# Side-chain swaps in a minibinder against an Aneurinibacillus danicus protein

The target was the Mor transcription activator domain-containing protein of Aneurinibacillus danicus.

Target sequence, possibly a single domain: MFTDDFENIKIPDRVPMEALPYEARRILSLLRPGQKNSMMVKEICRLTGYRDEFIRVMGRRLLMEFGWPVGTSNDLDTPGLYLMQSEDERKRTFRNLYGRARQIADRAYVVNEIRLIDPKEWEVL

Starting binder sequence: MYVFSPFERELYEFFREEGYSEREAFFGVMRFLLRLAELHEAVIERGDEEYREEYIRWLRDKIRRFRERGKERLAGALEVLLREALS

Predicted starting complex, target first:
Amino acid sequence: MFTDDFENIKIPDRVPMEALPYEARRILSLLRPGQKNSMMVKEICRLTGYRDEFIRVMGRRLLMEFGWPVGTSNDLDTPGLYLMQSEDERKRTFRNLYGRARQIADRAYVVNEIRLIDPKEWEVL
Amino acid sequence: MYVFSPFERELYEFFREEGYSEREAFFGVMRFLLRLAELHEAVIERGDEEYREEYIRWLRDKIRRFRERGKERLAGALEVLLREALS
């Protein structure tokens, strides 16, 4: 079942591990509770053979579609994944994931709305 | 209270106009932004050609649907991103 971004907007119920797509279950089975036990995406790549981008995408789907509390440990080029177990981890994951996402949309919105430079404002005398 | 950016506020209102509750509309904004970031980062920042065609299709679909609902500024923002993806 595919979720359209404009439809069926609800926080997902947790899909039992045995009902997950095979690849999602493989990735999920490597994750441990707690930020201290995060597994780097590079390590998940090595263990599963899946591409970095696929693991990132599946981590998002586990959270946003399958109801598993997948958190990120930091906002580096190779983030770590774990299962959130505390409110601090929830808050940290929220900031890590959404802070960057909103900047993409904000820049595009400003670019689209901003008044273009008037040559007189930039003219050098 | 979480302070929405202009894009987020208009998207939130879009979902509220569609009949979603405050909590649902907020979740919808976050879900939309995460999807956008996922595709944008993969394609624009990391150069993953496997996702480029998907990103372009996704952008065109959302642009069309926003314009159908009179959400010109939301559509316009996505047009900026679409031009970047096509270059």

All structures and changes in binding described here were computed, and none was checked by experiment.

## Along the target's C-terminal helix

Next to the starting design, the E8→P variant was predicted to bind the target better. The glutamate, in the binder's first helix, had formed a salt bridge with the target's R102, whereas the proline lay against target Y98. Binder Y2 and V3 also let go of R102, while S5 moved against it and the backbone of binder F7 gained a hydrogen bond to target D106. Proline is often comfortable near the start of a helix, and it may have settled this segment against the target. The swap was carried forward.

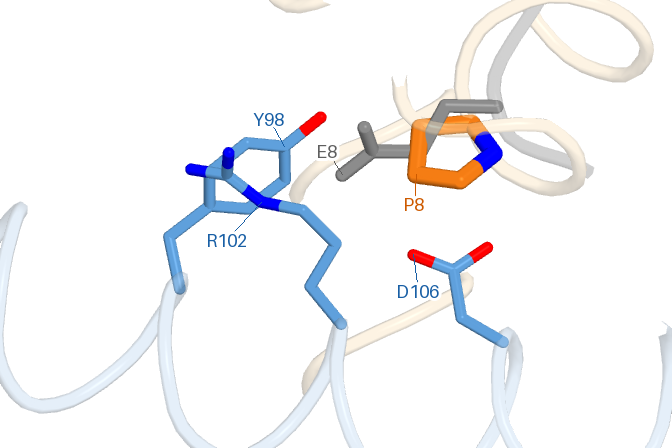
E8→P beside target Y98, R102 and D106, with the old side chain in gray, the new one in orange and target residues in blue. Each close-up shows one of several predicted models, with close polar atoms joined by dashes; some don't hold up in repeat predictions, and the text doesn't count them.

For the G76→S variant, the interface was predicted to bind worse than in the best design so far. Both glycine and serine, in the fourth helix, only grazed the target's N112. Among several small shifts, binder V80 lost contact with N112, so the added side chain may have disturbed a close approach. Glycine was retained.

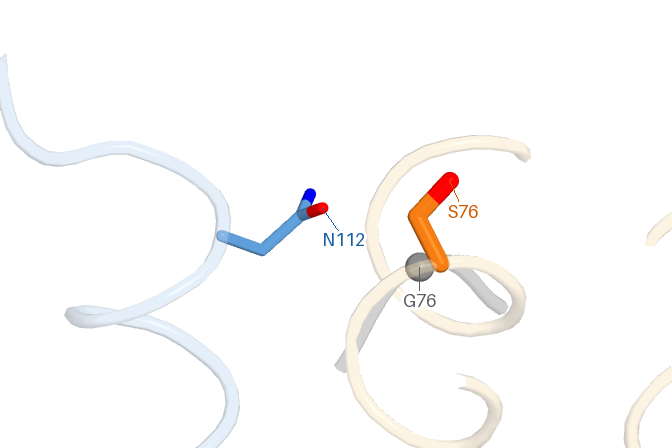
G76→S with target N112.

Judged against the best design so far, the R73→H variant's modelled hold was neither firmer nor looser. Histidine, also in the fourth helix, preserved the arginine's packing against target Y109 and E113 and added a hydrogen bond to E113. That bond brought no evident benefit, and the swap was not adopted.

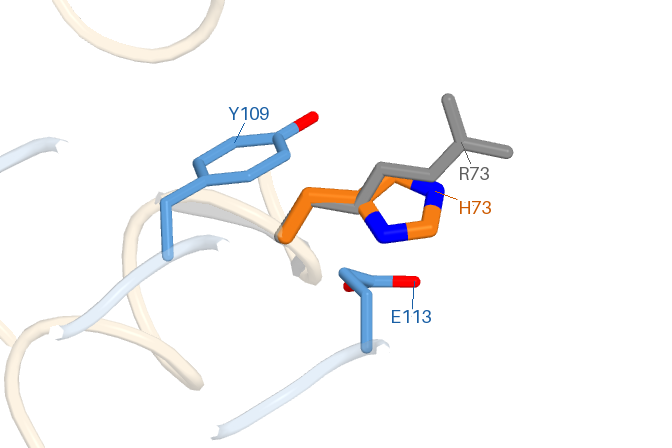
R73→H with target Y109 and E113.

With F7→L, the predicted affinity fell far below that of the best design so far. The phenylalanine in the first helix had rested on target A105, D106 and Y109, and the leucine variant could not be placed reliably on the target. Since leucine is also hydrophobic, the site probably needed the size or flat face of the ring. F7 stayed.

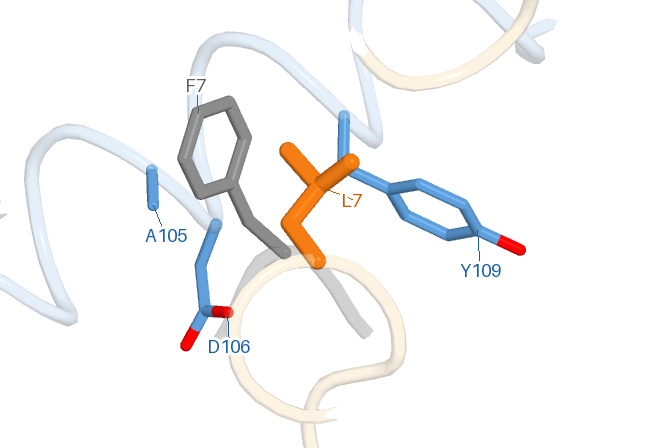
F7→L with target A105, D106 and Y109.

## The polar margins of the interface

Predicted binding deteriorated after E41→Y + E54→L. In the second helix, E41 had formed a salt bridge with target R100, while tyrosine only brushed target R56. In the third, E54 had lain against target F2, while leucine scarcely reached target M1. Neither replacement found a substantial new contact, although their separate effects were unknown. The pair was discarded.

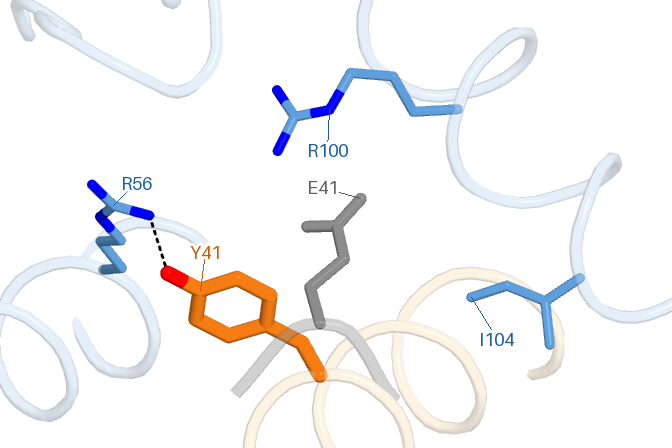
E41→Y with target R56, R100 and I104.

The R73→K variant was expected to bind about as well as the best design so far. Lysine kept the packing on target Y109 and E113 and formed a salt bridge with E113, while binder R65 lost its bridge to target E7. As with histidine, a new polar link to E113 gave no net gain, and arginine remained.

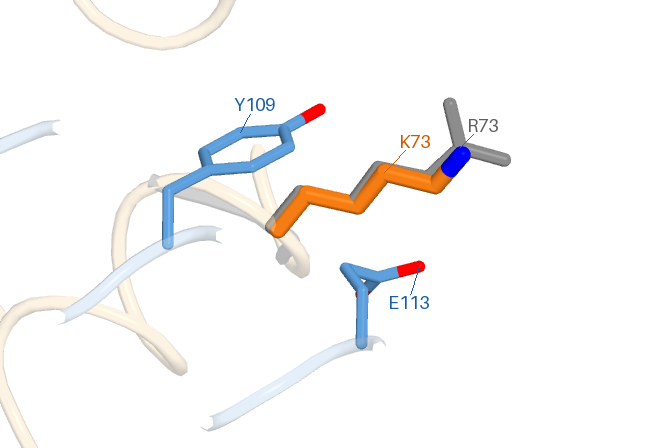
R73→K with target Y109 and E113.

Next to the best design so far, the E54→D variant bound equally well in the prediction. The shorter aspartate kept the charge but largely withdrew from target F2, as did binder R35. These contacts with the tip of the target chain seemed to contribute little. The swap was not kept.

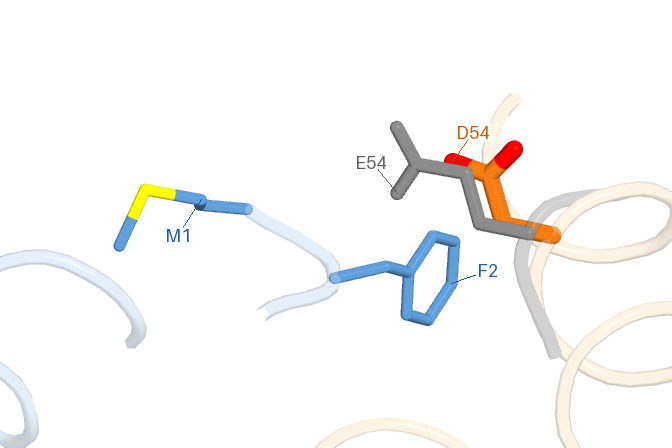
E54→D with target M1 and F2.

For the V29→F + E50→W variant, the modelled interface bound worse. V29, in the second helix, had made no persistent target contact, and phenylalanine there reached target Y98. At the start of the third helix, tryptophan gave up the salt bridge from E50 to target R51 and hardly met that residue. Binder Y20, R31 and L36 also lost contacts. The new aromatic packing apparently did not offset these losses, but neither swap could be blamed alone, and both were dropped.

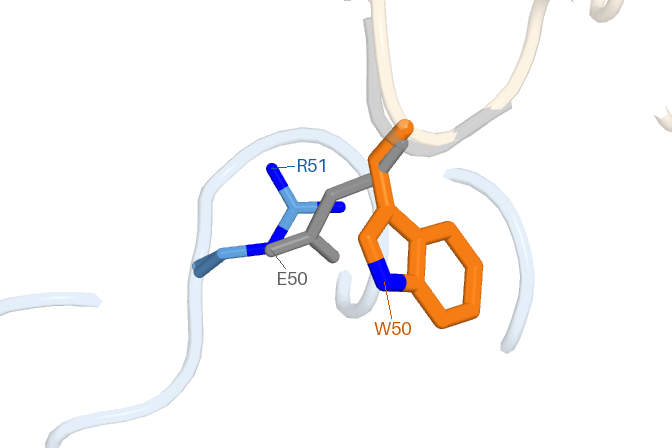
E50→W with target R51.

## Packing against the target's helices and N-terminal loop

Judged against the best design so far, the L81→G variant's predicted hold was far looser. Leucine in the fourth helix had covered target I104 and A108, and without it no dependable binding arrangement emerged. Glycine would leave this hydrophobic patch uncovered and might also destabilize the helix. L81 was retained.

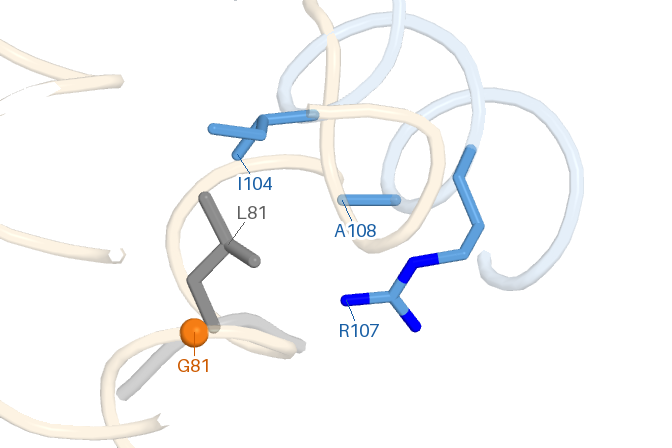
L81→G laid onto the earlier design's pose, with target I104, R107 and A108.

The F27→E swap sharply lowered the computed affinity. From the second helix, phenylalanine had bridged I9, K10, I11 and P12 in the target's N-terminal loop and M64 in a target helix. Glutamate held no lasting contact, and the binder shifted, with its F14, F15 and Y20 losing their contacts on that loop. A charged carboxylate was probably ill suited to such a largely nonpolar site, and the swap was rejected.

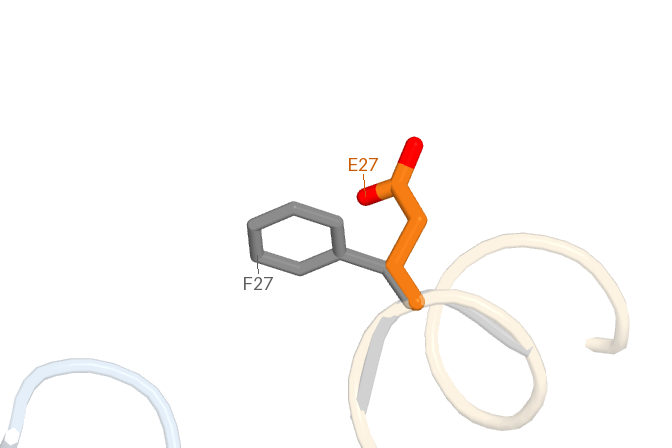
F27→E with the old binder laid onto the new pose, where no target residue lies close enough to be drawn.

Modelled binding deteriorated after A77→G. Alanine in the fourth helix had fitted against target A108 and Y109, whereas glycine only skimmed these and N112. Even a methyl group appeared useful here, for filling space or supporting the helix, so alanine stayed.

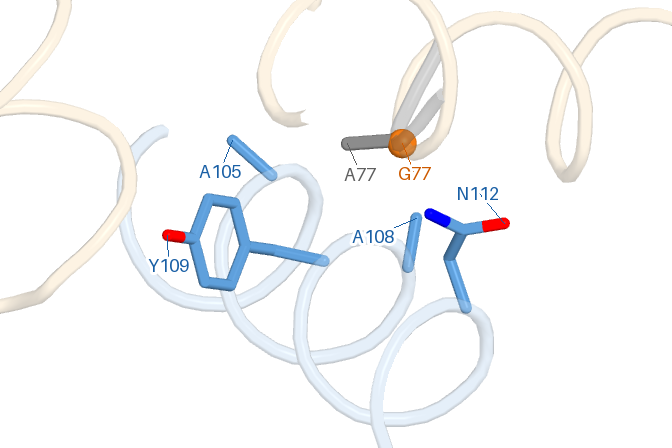
A77→G with target A105, A108, Y109 and N112.

The E10→K variant was predicted to bind about as well as the best design so far. Lysine in the first helix lost the glutamate's hydrogen bond to target Y109 but still lay against its ring. Elsewhere, binder F4 and S5 gained contacts with target Y98 while a few others lapsed. Tolerance of the reversed charge suggested that the side chain's aliphatic stem mattered more than its tip. The swap was not carried forward.

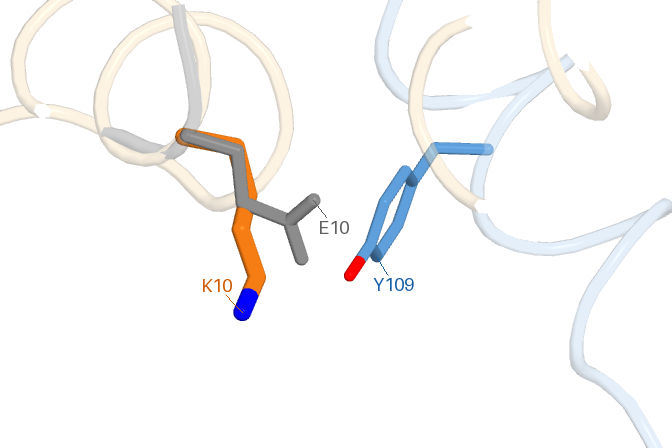
E10→K with target Y109.

## Around the target's acidic loop and central helix

Next to the best design so far, the R31→N + K62→R variant was predicted to bind better. In the second helix, R31 had hydrogen-bonded to the backbone of target D4, D5, E7 and N8 and touched I9 and M64. Asparagine gave up those bonds and nestled against D5 and M64. In the third helix, arginine preserved the lysine's salt bridge to target D5 and its packing on F6. Binder R23 also gained contact with target I11, and binder R69 a salt bridge to target E7. The loop may have settled more favorably around the smaller residue, but the contacts did not show which swap was responsible. Both joined P8 in the best design so far.

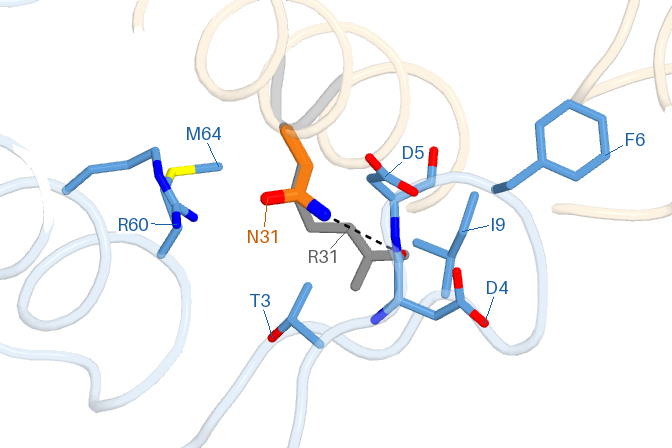
R31→N with target T3, D4, D5, F6, I9, R60 and M64.

For the R35→Y + L36→K variant, the interface was predicted to bind far worse, and no trustworthy complex was obtained. In the second helix, R35 had sat near the like-charged target R60, and L36 had pressed against target I104 and A105. Putting a charge on that nonpolar patch was a plausible cause, though the tyrosine might also have contributed. Neither swap was kept.

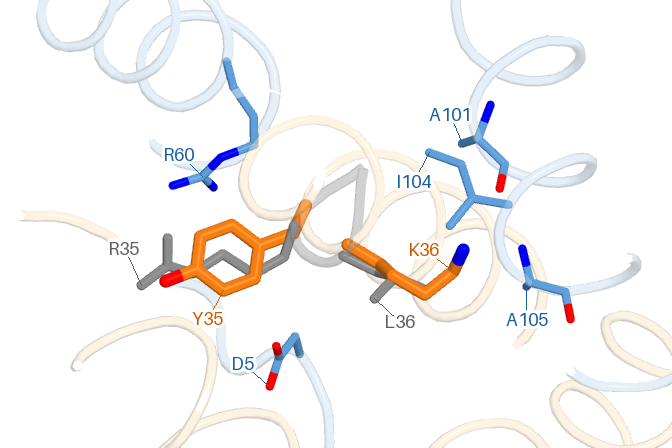
R35→Y + L36→K laid onto the earlier design's pose, with target D5, R60, A101, I104 and A105.

Judged against the best design so far, the R65→I variant's computed hold was much looser. Arginine in the third helix had both lain against target F6 and formed a salt bridge with E7, whereas isoleucine merely grazed target F2. Binder R69 lost its bridge to E7 too, and a new one between binder E84 and target R107 evidently did not compensate. The site seemed to call for both reach and positive charge, and R65 remained.

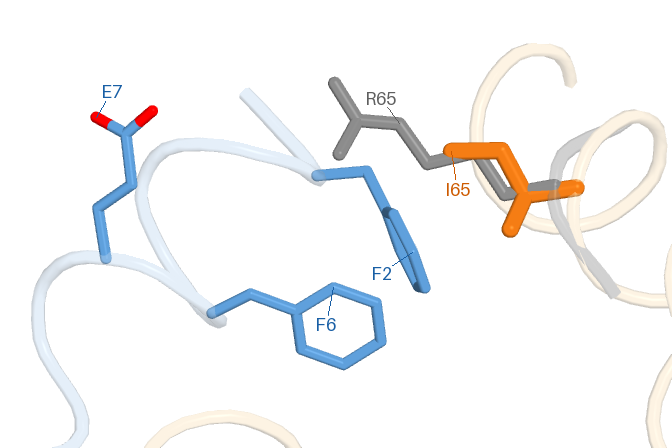
R65→I with target F2, F6 and E7.

With A42→H, the predicted affinity dropped steeply. Histidine, late in the second helix, still touched target E53 as alanine had. However, binder R46 lost its packing on target R56, and binder D48 lost both its contact with E53 and its salt bridge to R51. The larger ring probably wedged this end of the interface apart, at a cost that a new bridge from binder R62 to target D4 did not repay. Alanine was retained.

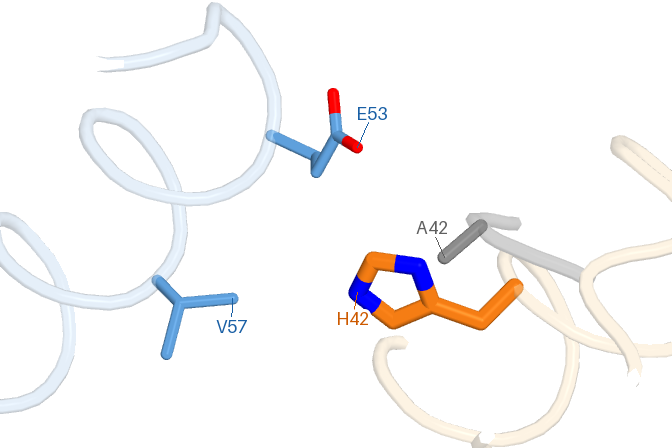
A42→H with target E53 and V57.

## Aromatic contacts across the interface

Predicted binding deteriorated greatly after Y2→R + H40→G. Y2, in the binder's N-terminal loop, had rested on target F94, and H40, in the second helix, on target I104. The variant had no reliably modelled position on the target. Each swap removed a ring from a hydrophobic partner, so either or both could have been responsible, and both were discarded.

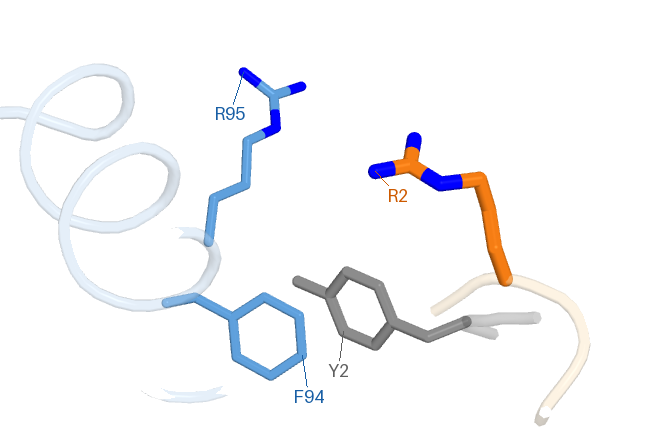
Y2→R with target F94 and R95.

The F27→M variant was predicted to bind much worse than the best design so far. Phenylalanine had spanned target K10, I11, P12 and M64, whereas methionine reached only I9. Binder R23 also lost target I11, and binder Y51 lost target V57. Together with the glutamate result, this suggested that the site needed a broad, rigid ring and that hydrophobicity alone was insufficient. F27 stayed.

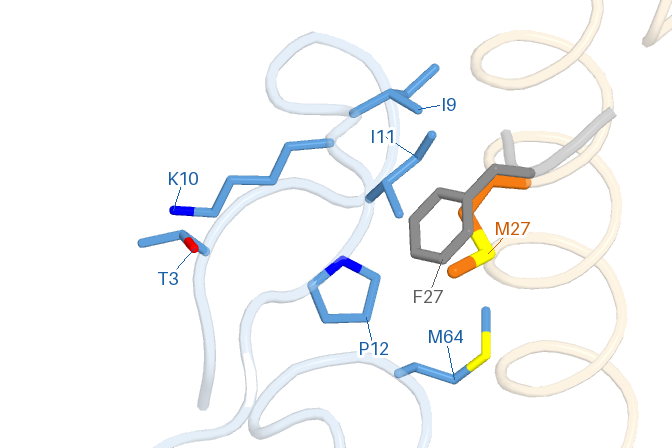
F27→M with target T3, I9, K10, I11, P12 and M64.

Next to the best design so far, the F26→I + R73→Y variant bound far worse in the prediction. Isoleucine in the second helix lost the phenylalanine's contact with target F94. Tyrosine still lay against target Y109 and E113 but lacked the arginine's hydrogen bond to Y109, and binder W58 lost its hydrogen bond to target D5. The earlier tolerance at position 73 cast suspicion on F26→I, but tyrosine was never tried alone. The pair was not adopted.

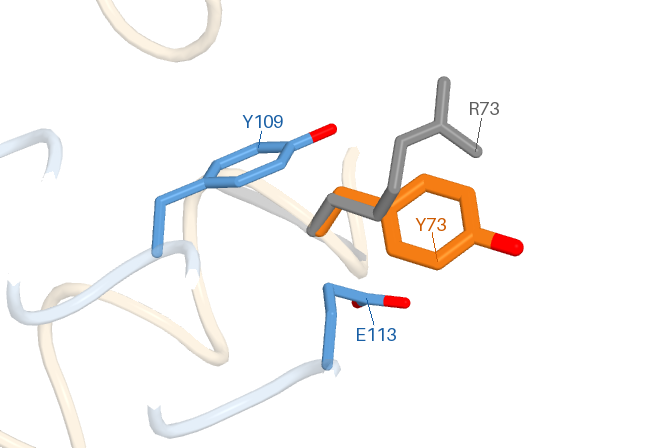
R73→Y with target Y109 and E113.

## What the target asked of a binder

The best design overall carried E8→P + R31→N + K62→R and was predicted to bind far better than the starting design, with a confidently modelled interface.

Final binder sequence: MYVFSPFPRELYEFFREEGYSEREAFFGVMNFLLRLAELHEAVIERGDEEYREEYIRWLRDRIRRFRERGKERLAGALEVLLREALS

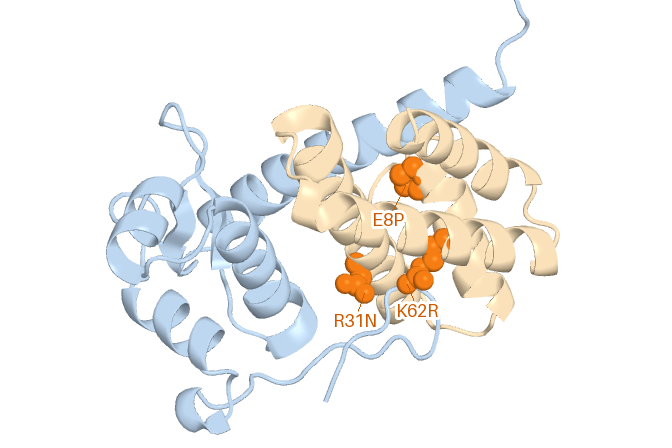
The whole final complex, with the target in pale blue, the binder in pale orange and side chains that differ from the start as orange spheres.

The predictions favored well-fitted nonpolar side chains at the main contacts: phenylalanine at binder position 7 against target A105 and Y109, phenylalanine at 27 between the target's N-terminal loop and M64, and leucine at 81 over target I104 and A108. They also favored proline at binder position 8 beside target Y98, and small residues where the chains came close, namely binder A42, G76 and A77. Binder Y2 and F26 on target F94, and binder L36 and H40 on target I104, appeared worth preserving, although each was changed only in a pair.

Beside the target's acidic loop, the predictions favored arginine at binder position 65, which met both F6 and E7, and the combination of binder N31 and R62 around target D5. Binder positions 10, 54 and 73 tolerated the polar replacements tried singly, but extra bonds to target E113 brought no predicted gain. The changes to avoid were trading the anchoring rings for aliphatic chains, placing charge on nonpolar patches, crowding the small positions and stripping packed side chains down to glycine. On the weaker evidence of paired swaps, the same applied to replacing binder E41 or E50, the partners of target R100 and R51, with bulky aromatics.